Biochemist: The target is YhcF, a GntR-family DNA-binding transcriptional regulator from Bacillaceae.

Target sequence: MTPSFNDDQTIYRQIAHGIENQILGHVFNAEDKLPSLREQALELEVNINTITKSYNVLLDEELIEKRRGLGFFVTSTAYQAILSKRRRQFFETVVPRIKKDMSLLQIETEELVKALIHEQEK

Starting antibody Fv, numbered sequentially along each chain: VH: QVQLVQSGAEVKKPGSSVKVSCKASGGTFKYMAIIWVRQAPGQGLEWMGRIIVANGNTNYAQKFQGRVTITADKSTTTAYMELSSLRSEDTAVYYCARGVFLYDYILIRDWGQGTLVTVSS VL: DIQMTQSPSTLSASVGDRVTITCRASQSILDYLAWYQQKPGKAPKLLIYKASNLRSGVPSRFSGSGSGTEFTLTISSLQPDDFATYYCQQFFLLPETFGQGTKLEIK

Backbone model:
């Protein structure tokens, strides 16, 4: 089963981002074992080299670790590291892009707030 | 290829409980998400809850909170759904399903054959 | 919870017809929508995931479109094997709710 990939990022970065989301969403918790490279390659229908690159991104950021003979595991610091990084990215990159789009689309702050809190007018 | 085989049909009295089993094969069970969905006769599909097998994390639809318990036994590669305080409106076919992860989202891909649970006095 | 509303509830059509079934979400689910086909006495089968992606092995006469709150499933030329009940499901937020279903019947 192949997830939908887009052209904005390389596939291996999209896979790494997806695994980070799984950690943030508690699909994988600290000390959980990730699927093997082969299991992921089969599941995502991508070649094993792509999965290897994805796992190397996670290894380099110390979000996962390899335990000899046992596979890859989520580190005890992964959740907080991802949370801090994604919050920083959100306020430093995503919010400015939203502000620009709101200006172009003539969306007022009040209109956005209403949509975010999903106020029901019945 | 993942296959899900469920336990057989059951007839229950109101007020009792039922526990339906779901045996998985053809994959690595501890990496699965198992979802439970029911379908009353002539009615649509209703999401009940799911379990992340690796860590036991569950989430239940509010309608079933307090009455449903979803568990998994890694040693037998079997998931279970137990529904308590049964009523006649709980008469339905109960499906287990295996979810695949699209990033942090869970998409149902493989379905068990269903287990008919009939609640009557 | 996100409510999913399908229309029509029942659709009568003939072999060869072009059929469109709609699914509306009570709030944006981006493109996190799946379509399932279910025949009587059988488990559902996944047809389309993420609004427009055909599952491997599903005939190309099936297509999906939409994003946000409005989605469609189209069968371009109806075949005898396509008479079934169709369900949409959002998988954006828990609980991952289903539409009420659309029963596609032979005219």
């Amino acid at each position: 089963m192949t997830p939908s990939f887009n052209d904005d990022q390389t596939i291996y970065r999209q896979i790494a981002h997806g695994i980070e989301n799984q950690i943030l969403g508690h699909v994988f918790n600290a000390e959980d074992k990730l699927p093997s490279l082969r299991e992921q390659a089969l599941e995502l229908e991508v070649n094993i080299n792509t999965i290897t690159k994805s796992y190397n991104v996670l290894l380099d950021e110390e979000l996962i670790e390899k335990r000899r003979g046992l596979g890859f595991f989520v580190t005890s610091t992964a959740y907080q590291a991802i949370l801090s990084k994604r919050r920083r990215q959100f306020f430093e990159t995503v919010v400015p892009r939203i502000k620009k789009d709101m200006s172009l689309l003539q969306i007022e702050t009040e209109e956005l707030v209403k949509a975010l809190i999903h106020e029901q007018e019945k | 290829q993942v296959q899900l085989v469920q336990s057989g049909a059951e007839v229950k009295k109101p007020g009792s409980s039922v526990k339906v089993s779901c045996k998985a094969s053809g994959g690595t069970f501890k990496y699965m998400a198992i979802i439970w969905v029911r379908q009353a006769p002539g009615q649509g599909l209703e999401w009940m809850g799911r379990i992340i097998v690796a860590n036991g994390n569950t989430n239940y639809a509010q309608k079933f909170q307090g009455r449903v318990t979803i568990t998994a036994d890694k040693s037998t590669t079997t998931a279970y759904m137990e529904l308590s305080s049964l009523r006649s409106e709980d008469t339905a076919v109960y499906y287990c399903a295996r979810g695949v992860f699209l990033y942090d989202y869970i998409l149902i891909r493989d379905w068990g054959q269903g287990t008919l649970v009939t609640v009557s006095s | 919870d996100i409510q999913m509303t399908q229309s029509p509830s029942t659709l009568s059509a003939s072999v060869g017809d072009r059929v469109t079934i709609t699914c509306r979400a009570s709030q944006s689910i981006l493109d996190y929508l799946a379509w399932y086909q279910q025949k009587p006495g059988k488990a559902p089968k996944l047809l389309i995931y993420k609004a427009s992606n055909l599952r491997s092995g599903v005939p190309s006469r099936f297509s999906g479109s939409g994003s946000g709150t409005e989605f469609t499933l189209t069968i371009s030329s109806l075949q005898p094997d396509d008479f079934a009940t169709y369900y949409c499901q959002q998988f954006f937020l828990l609980p991952e709710t289903f539409g009420q279903g659309t029963k596609l019947e032979i005219k």

Structural biologist: The structures and binding effects here are all model predictions, and experiments might show something different.

Biochemist: What does H:N55R/H:L107W do?

Structural biologist: H:Asn55, in CDR-H2, hydrogen-bonds to the backbone of target His26 and Val27, while H:Leu107, in CDR-H3, rests against target Met1. The pair gives a predicted loss. No reliable pose emerges, so I can't say which larger side chain is responsible.

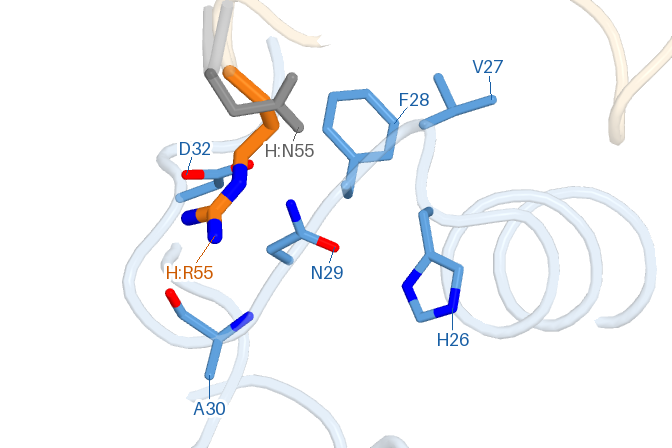
H:N55R is overlaid on the earlier pose near target His26, Val27 and Asp32, with the old side chain gray, the new one orange and target residues blue. The close-ups each come from a single predicted structure, whose polar contacts are dashed; the text counts only contacts that most of the models share.

Biochemist: And H:N55R alone?

Structural biologist: It replaces the same backbone-bonding asparagine, and predicted binding is about unchanged. Arginine leans on target His26 without those hydrogen bonds. H:Tyr31 picks up target Phe28 while H:Tyr103 loses its bond to target Gln22, so gains and losses may cancel. The starting design remains the incumbent.

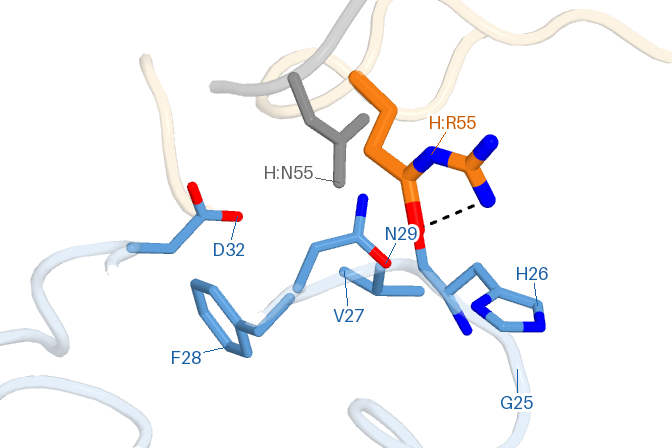
H:N55R is shown with target His26, Val27 and Asp32.

Biochemist: What about H:N55R/L:R55H?

Structural biologist: This also changes L:Arg55, which lies against target Met1 from CDR-L2. The modelled interface deteriorates, and the antibody has no dependable placement. Since the heavy-chain mutation alone is neutral, the histidine probably causes the trouble, at least in this pairing.

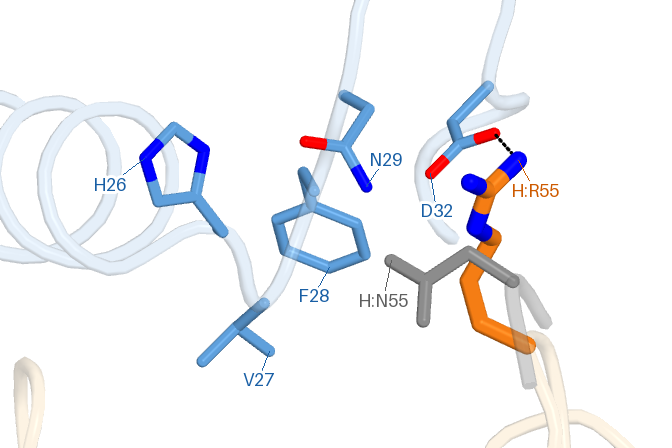
H:N55R appears beside target His26 through Asn29.

Biochemist: Suppose the candidate is H:N55R/H:F101Y/L:R55H.

Structural biologist: The additional site is H:Phe101 in CDR-H3, which contacts target Val27. This candidate is predicted to bind worse than the incumbent, again with an uncertain pose. The other two mutations already lose together, so it says little about tyrosine.

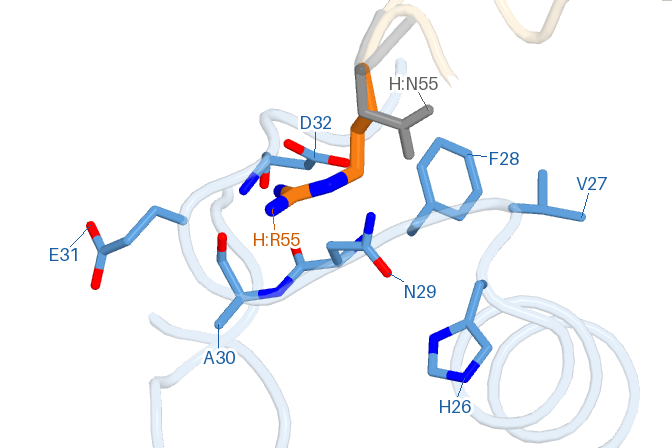
H:N55R is superimposed on the earlier pose near target His26 through Asp32.

Biochemist: How does H:D104L fare?

Structural biologist: H:Asp104, in CDR-H3, sits against Asn21 on a target helix. The modelled interaction gets weaker. There is no trustworthy pose to inspect, but leucine may be a poor neighbour for that polar amide, or aspartate may help shape the loop.

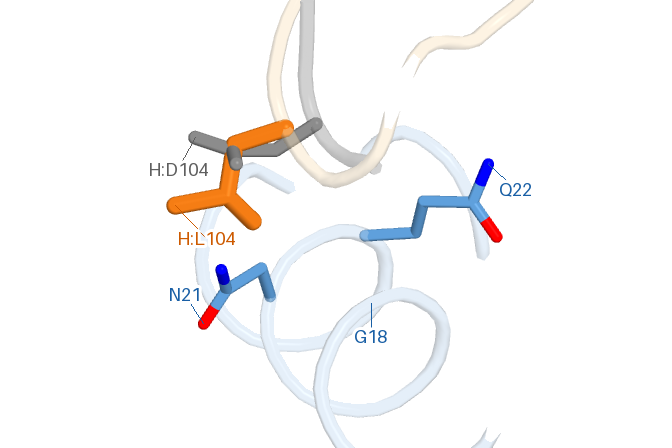
H:D104L is placed on the earlier pose beside target Gly18, Asn21 and Gln22.

Biochemist: And H:Y103R/H:R109I/L:Y49H?

Structural biologist: H:Tyr103 lies on target Gln14 and Gly18, with its backbone bonded to Gln22. H:Arg109 touches target Met1. Framework residue L:Tyr49 covers target Met1 and Thr2 and bonds to the latter's backbone. The result is a predicted loss with no settled pose. Disturbing both the helix contact and the N-terminal contact may be too much, though no mutation is isolated.

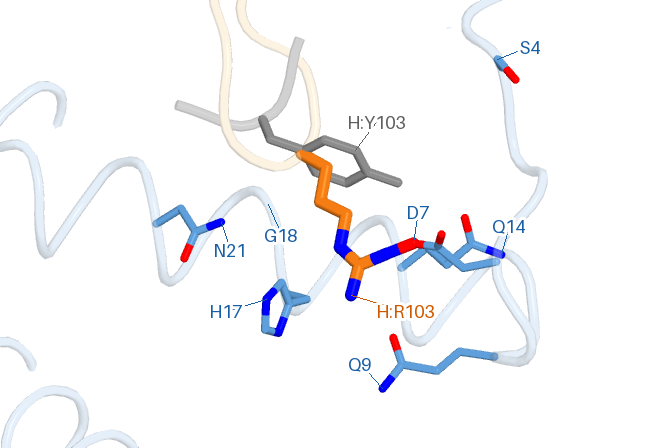
H:Y103R is shown with target Gln14, His17, Gly18 and Asn21.

Biochemist: What happens with H:Y31R/H:A33V/H:G56D?

Structural biologist: H:Tyr31, in CDR-H1, nestles against target Leu34, Pro35 and Glu39 and hydrogen-bonds to the Leu34 backbone. H:Ala33 and H:Gly56 make no persistent target contact. The modelled interface deteriorates, leaving the pose unresolved. Losing the ring and adding positive charge near target Lys33 could explain it, but so could the other mutations.

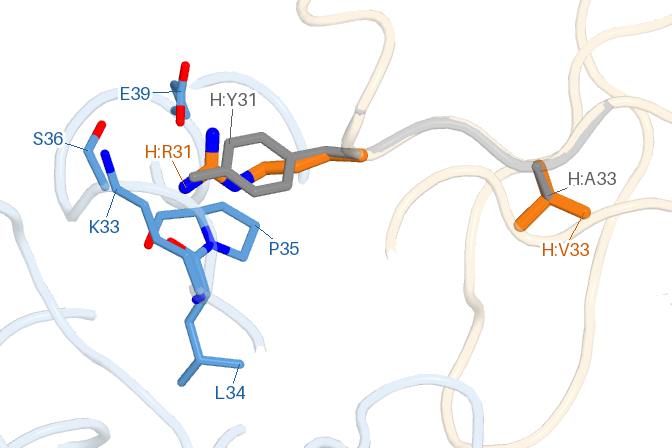
H:Y31R/H:A33V is overlaid on the earlier pose near target Lys33, Leu34, Pro35 and Glu39.

Biochemist: And H:F101N/H:D104S?

Structural biologist: These replace the ring on target Val27 and the aspartate on target Asn21. Predicted binding is worse, and no convincing pose forms. Both replacements are smaller, so CDR-H3 may cover too little surface.

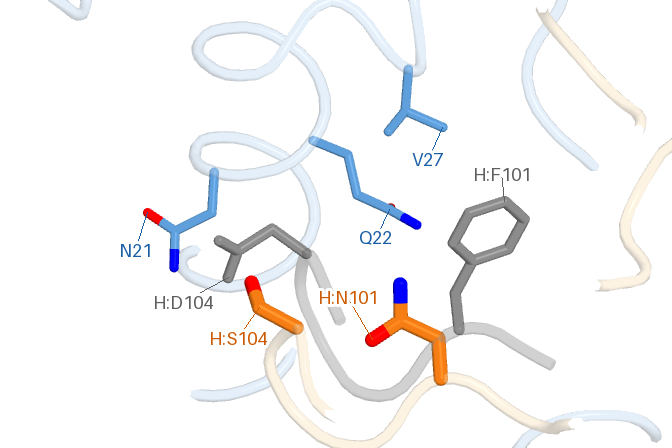
H:F101N/H:D104S is drawn with target Asn21, Gln22 and Val27.

Biochemist: What does H:I52Y/H:N55R/L:E96D give?

Structural biologist: H:Ile52, in CDR-H2, touches target Val27, H:Asn55 bonds to that loop's backbone, and L:Glu96, in CDR-L3, has no lasting target contact. This is a predicted gain, and it becomes the incumbent.

The pose shifts. H:Tyr52 keeps the Val27 contact, while H:Arg55 lies along target Val27 and Asn29 and forms a salt bridge with Asp32. H:Tyr31 adds target Phe28 and a bond to the Lys33 backbone, H:Phe101 leaves Val27 for the target helix, and L:Asp96 stays off the target. Arginine alone makes no such bridge, so its partners may help position it.

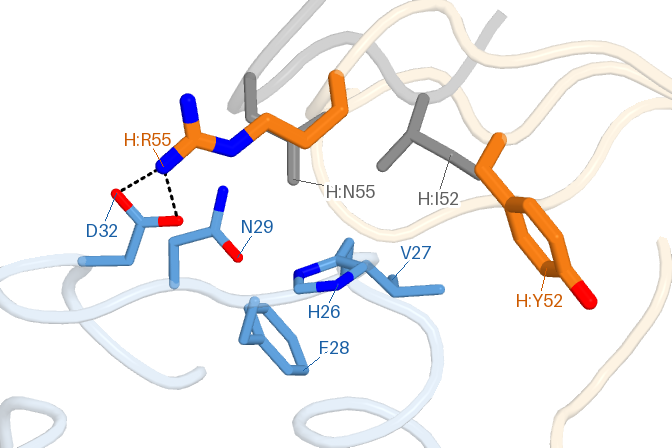
H:I52Y/H:N55R is shown with target Val27, Asn29 and Asp32.

Biochemist: From there, what about H:Y31H?

Structural biologist: H:Tyr31 now contacts target Phe28, Leu34 and Pro35 and bonds to the backbone of Lys33 and Leu34. The predicted loss is large, with no reliable pose. Histidine is shorter and lacks the hydroxyl, so it probably cannot both cover those hydrophobic residues and reach the backbone.

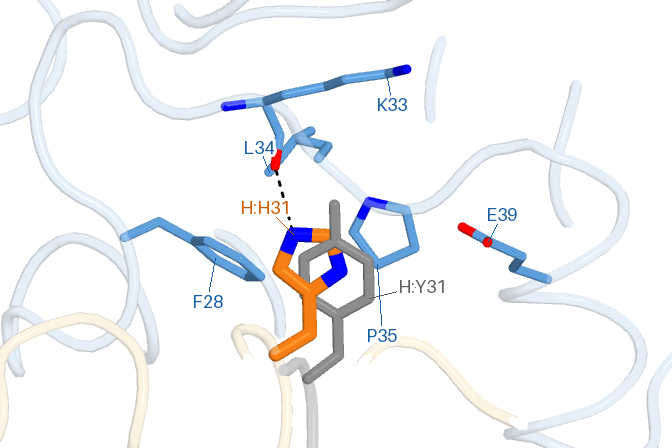
H:Y31H appears with target Phe28, Lys33, Leu34 and Pro35.

Biochemist: And H:F101Y by itself?

Structural biologist: In the incumbent, H:Phe101 rests on target Asn21 and Gln22. The modelled interaction gets stronger, so the mutation is kept. Tyrosine holds both contacts and extends to target Gly18, while H:Asn57 gains a bond to the target His26 backbone. Glycine leaves the helix surface open, which plausibly suits a longer ring system with a polar tip.

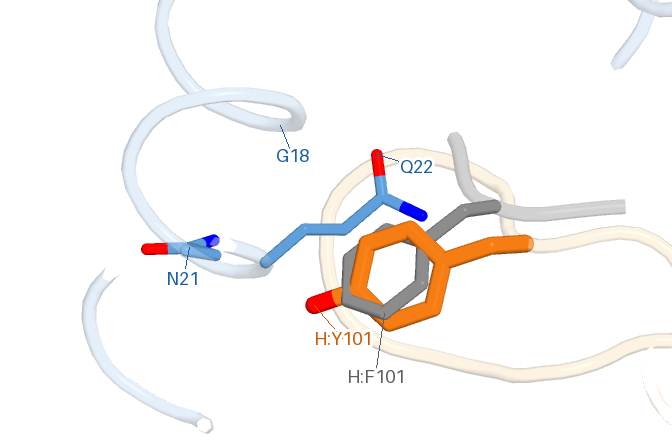
H:F101Y is drawn against target Gly18, Asn21 and Gln22.

Biochemist: What about H:Y101H next?

Structural biologist: That replaces the tyrosine spanning target Gly18, Asn21 and Gln22. It is predicted to bind far worse, and its placement is uncertain. Phenylalanine serves here and tyrosine does better, so the site seems to need a broad ring more than polarity alone.

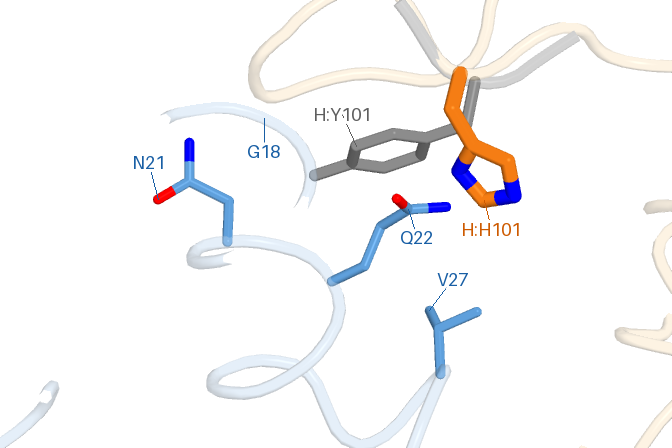
H:Y101H is shown with target Gly18, Asn21, Gln22 and Val27.

Biochemist: How does H:N57L/H:L107W compare?

Structural biologist: H:Asn57, in CDR-H2, bonds to the target His26 backbone, and H:Leu107 no longer has a stable target contact. The modelled interface improves, making this the incumbent. H:Leu57 joins H:Tyr52 on target Val27, and H:Arg55 now bonds to the His26 backbone. Burying more of the valine while keeping a backbone bond could explain the gain. H:Trp107 makes no persistent target contact, so its share is unknown, but it is evidently tolerated here despite appearing in an earlier loss.

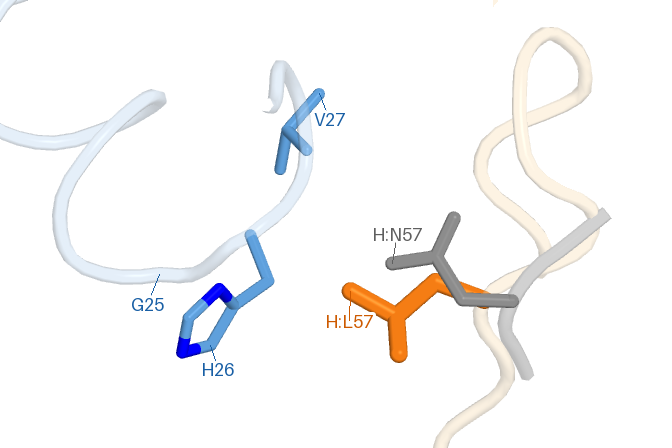
H:N57L appears beside target Gly25, His26 and Val27.

Biochemist: And H:Y52I/H:R55N/H:Y101F?

Structural biologist: Those restore starting residues. H:Tyr52 sits on target Val27, H:Arg55 runs along the target loop from His26 to its Asp32 salt bridge, and H:Tyr101 covers the helix. The modelled interaction gets much weaker.

The pose moves, H:Ile52 only grazes Val27, and H:Asn55 keeps just the His26 backbone bond. H:Phe101 returns to Val27, with its own backbone bonded to target Gln22, and H:Leu57 loses Val27. The three replaced residues probably hold the pose together, though their contributions can't be separated here.

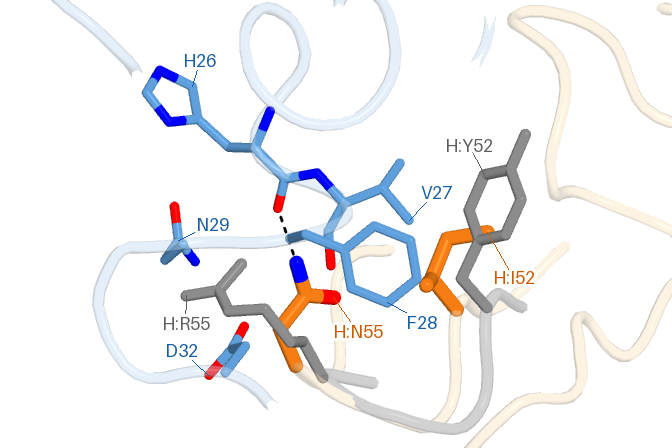
H:Y52I/H:R55N is shown with target His26, Val27 and Asp32.

Biochemist: Which design is best overall?

Structural biologist: The incumbent, carrying H:I52Y/H:N55R/H:N57L/H:F101Y/H:L107W/L:E96D. It is predicted to bind far better than the start, with moderate confidence in its interface.

Its sequence is: VH: QVQLVQSGAEVKKPGSSVKVSCKASGGTFKYMAIIWVRQAPGQGLEWMGRIYVARGLTNYAQKFQGRVTITADKSTTTAYMELSSLRSEDTAVYYCARGVYLYDYIWIRDWGQGTLVTVSS VL: DIQMTQSPSTLSASVGDRVTITCRASQSILDYLAWYQQKPGKAPKLLIYKASNLRSGVPSRFSGSGSGTEFTLTISSLQPDDFATYYCQQFFLLPDTFGQGTKLEIK

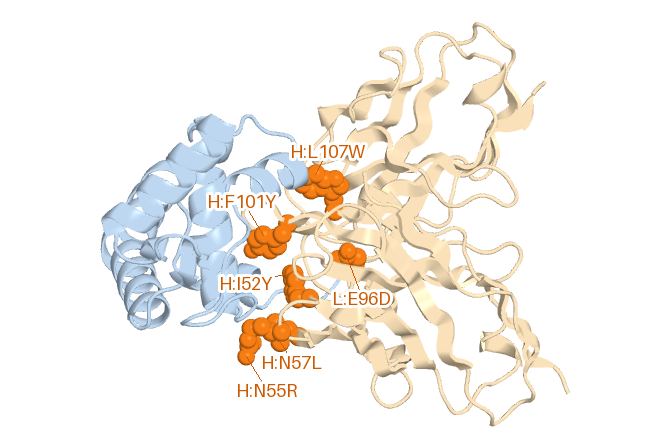
The whole final complex has the target in pale blue, the binder in pale orange and side chains that differ from the start as orange spheres.

Biochemist: So what does this target want from a binder?

Structural biologist: The predictions favor a heavy-chain grip on the target's His26 to Pro35 loop and the neighbouring helix. H:Tyr31 supplies a ring for Phe28, Leu34 and Pro35, plus backbone hydrogen bonds. H:Tyr52 and H:Leu57 give Val27 hydrophobic cover, and H:Arg55 provides the length and charge to reach Asp32, though it shows a gain only alongside other mutations.

On the target helix, they favor broad aromatics, with H:Tyr101 over Gly18, Asn21 and Gln22, and H:Tyr103 over Gln14 and His17. At the acidic edge, H:Arg98 pairs with target Glu43, H:Arg109 pairs with Glu45, and H:Thr28 bonds to Glu39, although no candidate tests these individually.

They disfavor histidine in place of H:Tyr31 or H:Tyr101, leucine at H:104 in the starting pose, and undoing H:Tyr52, H:Arg55 and H:Tyr101 together.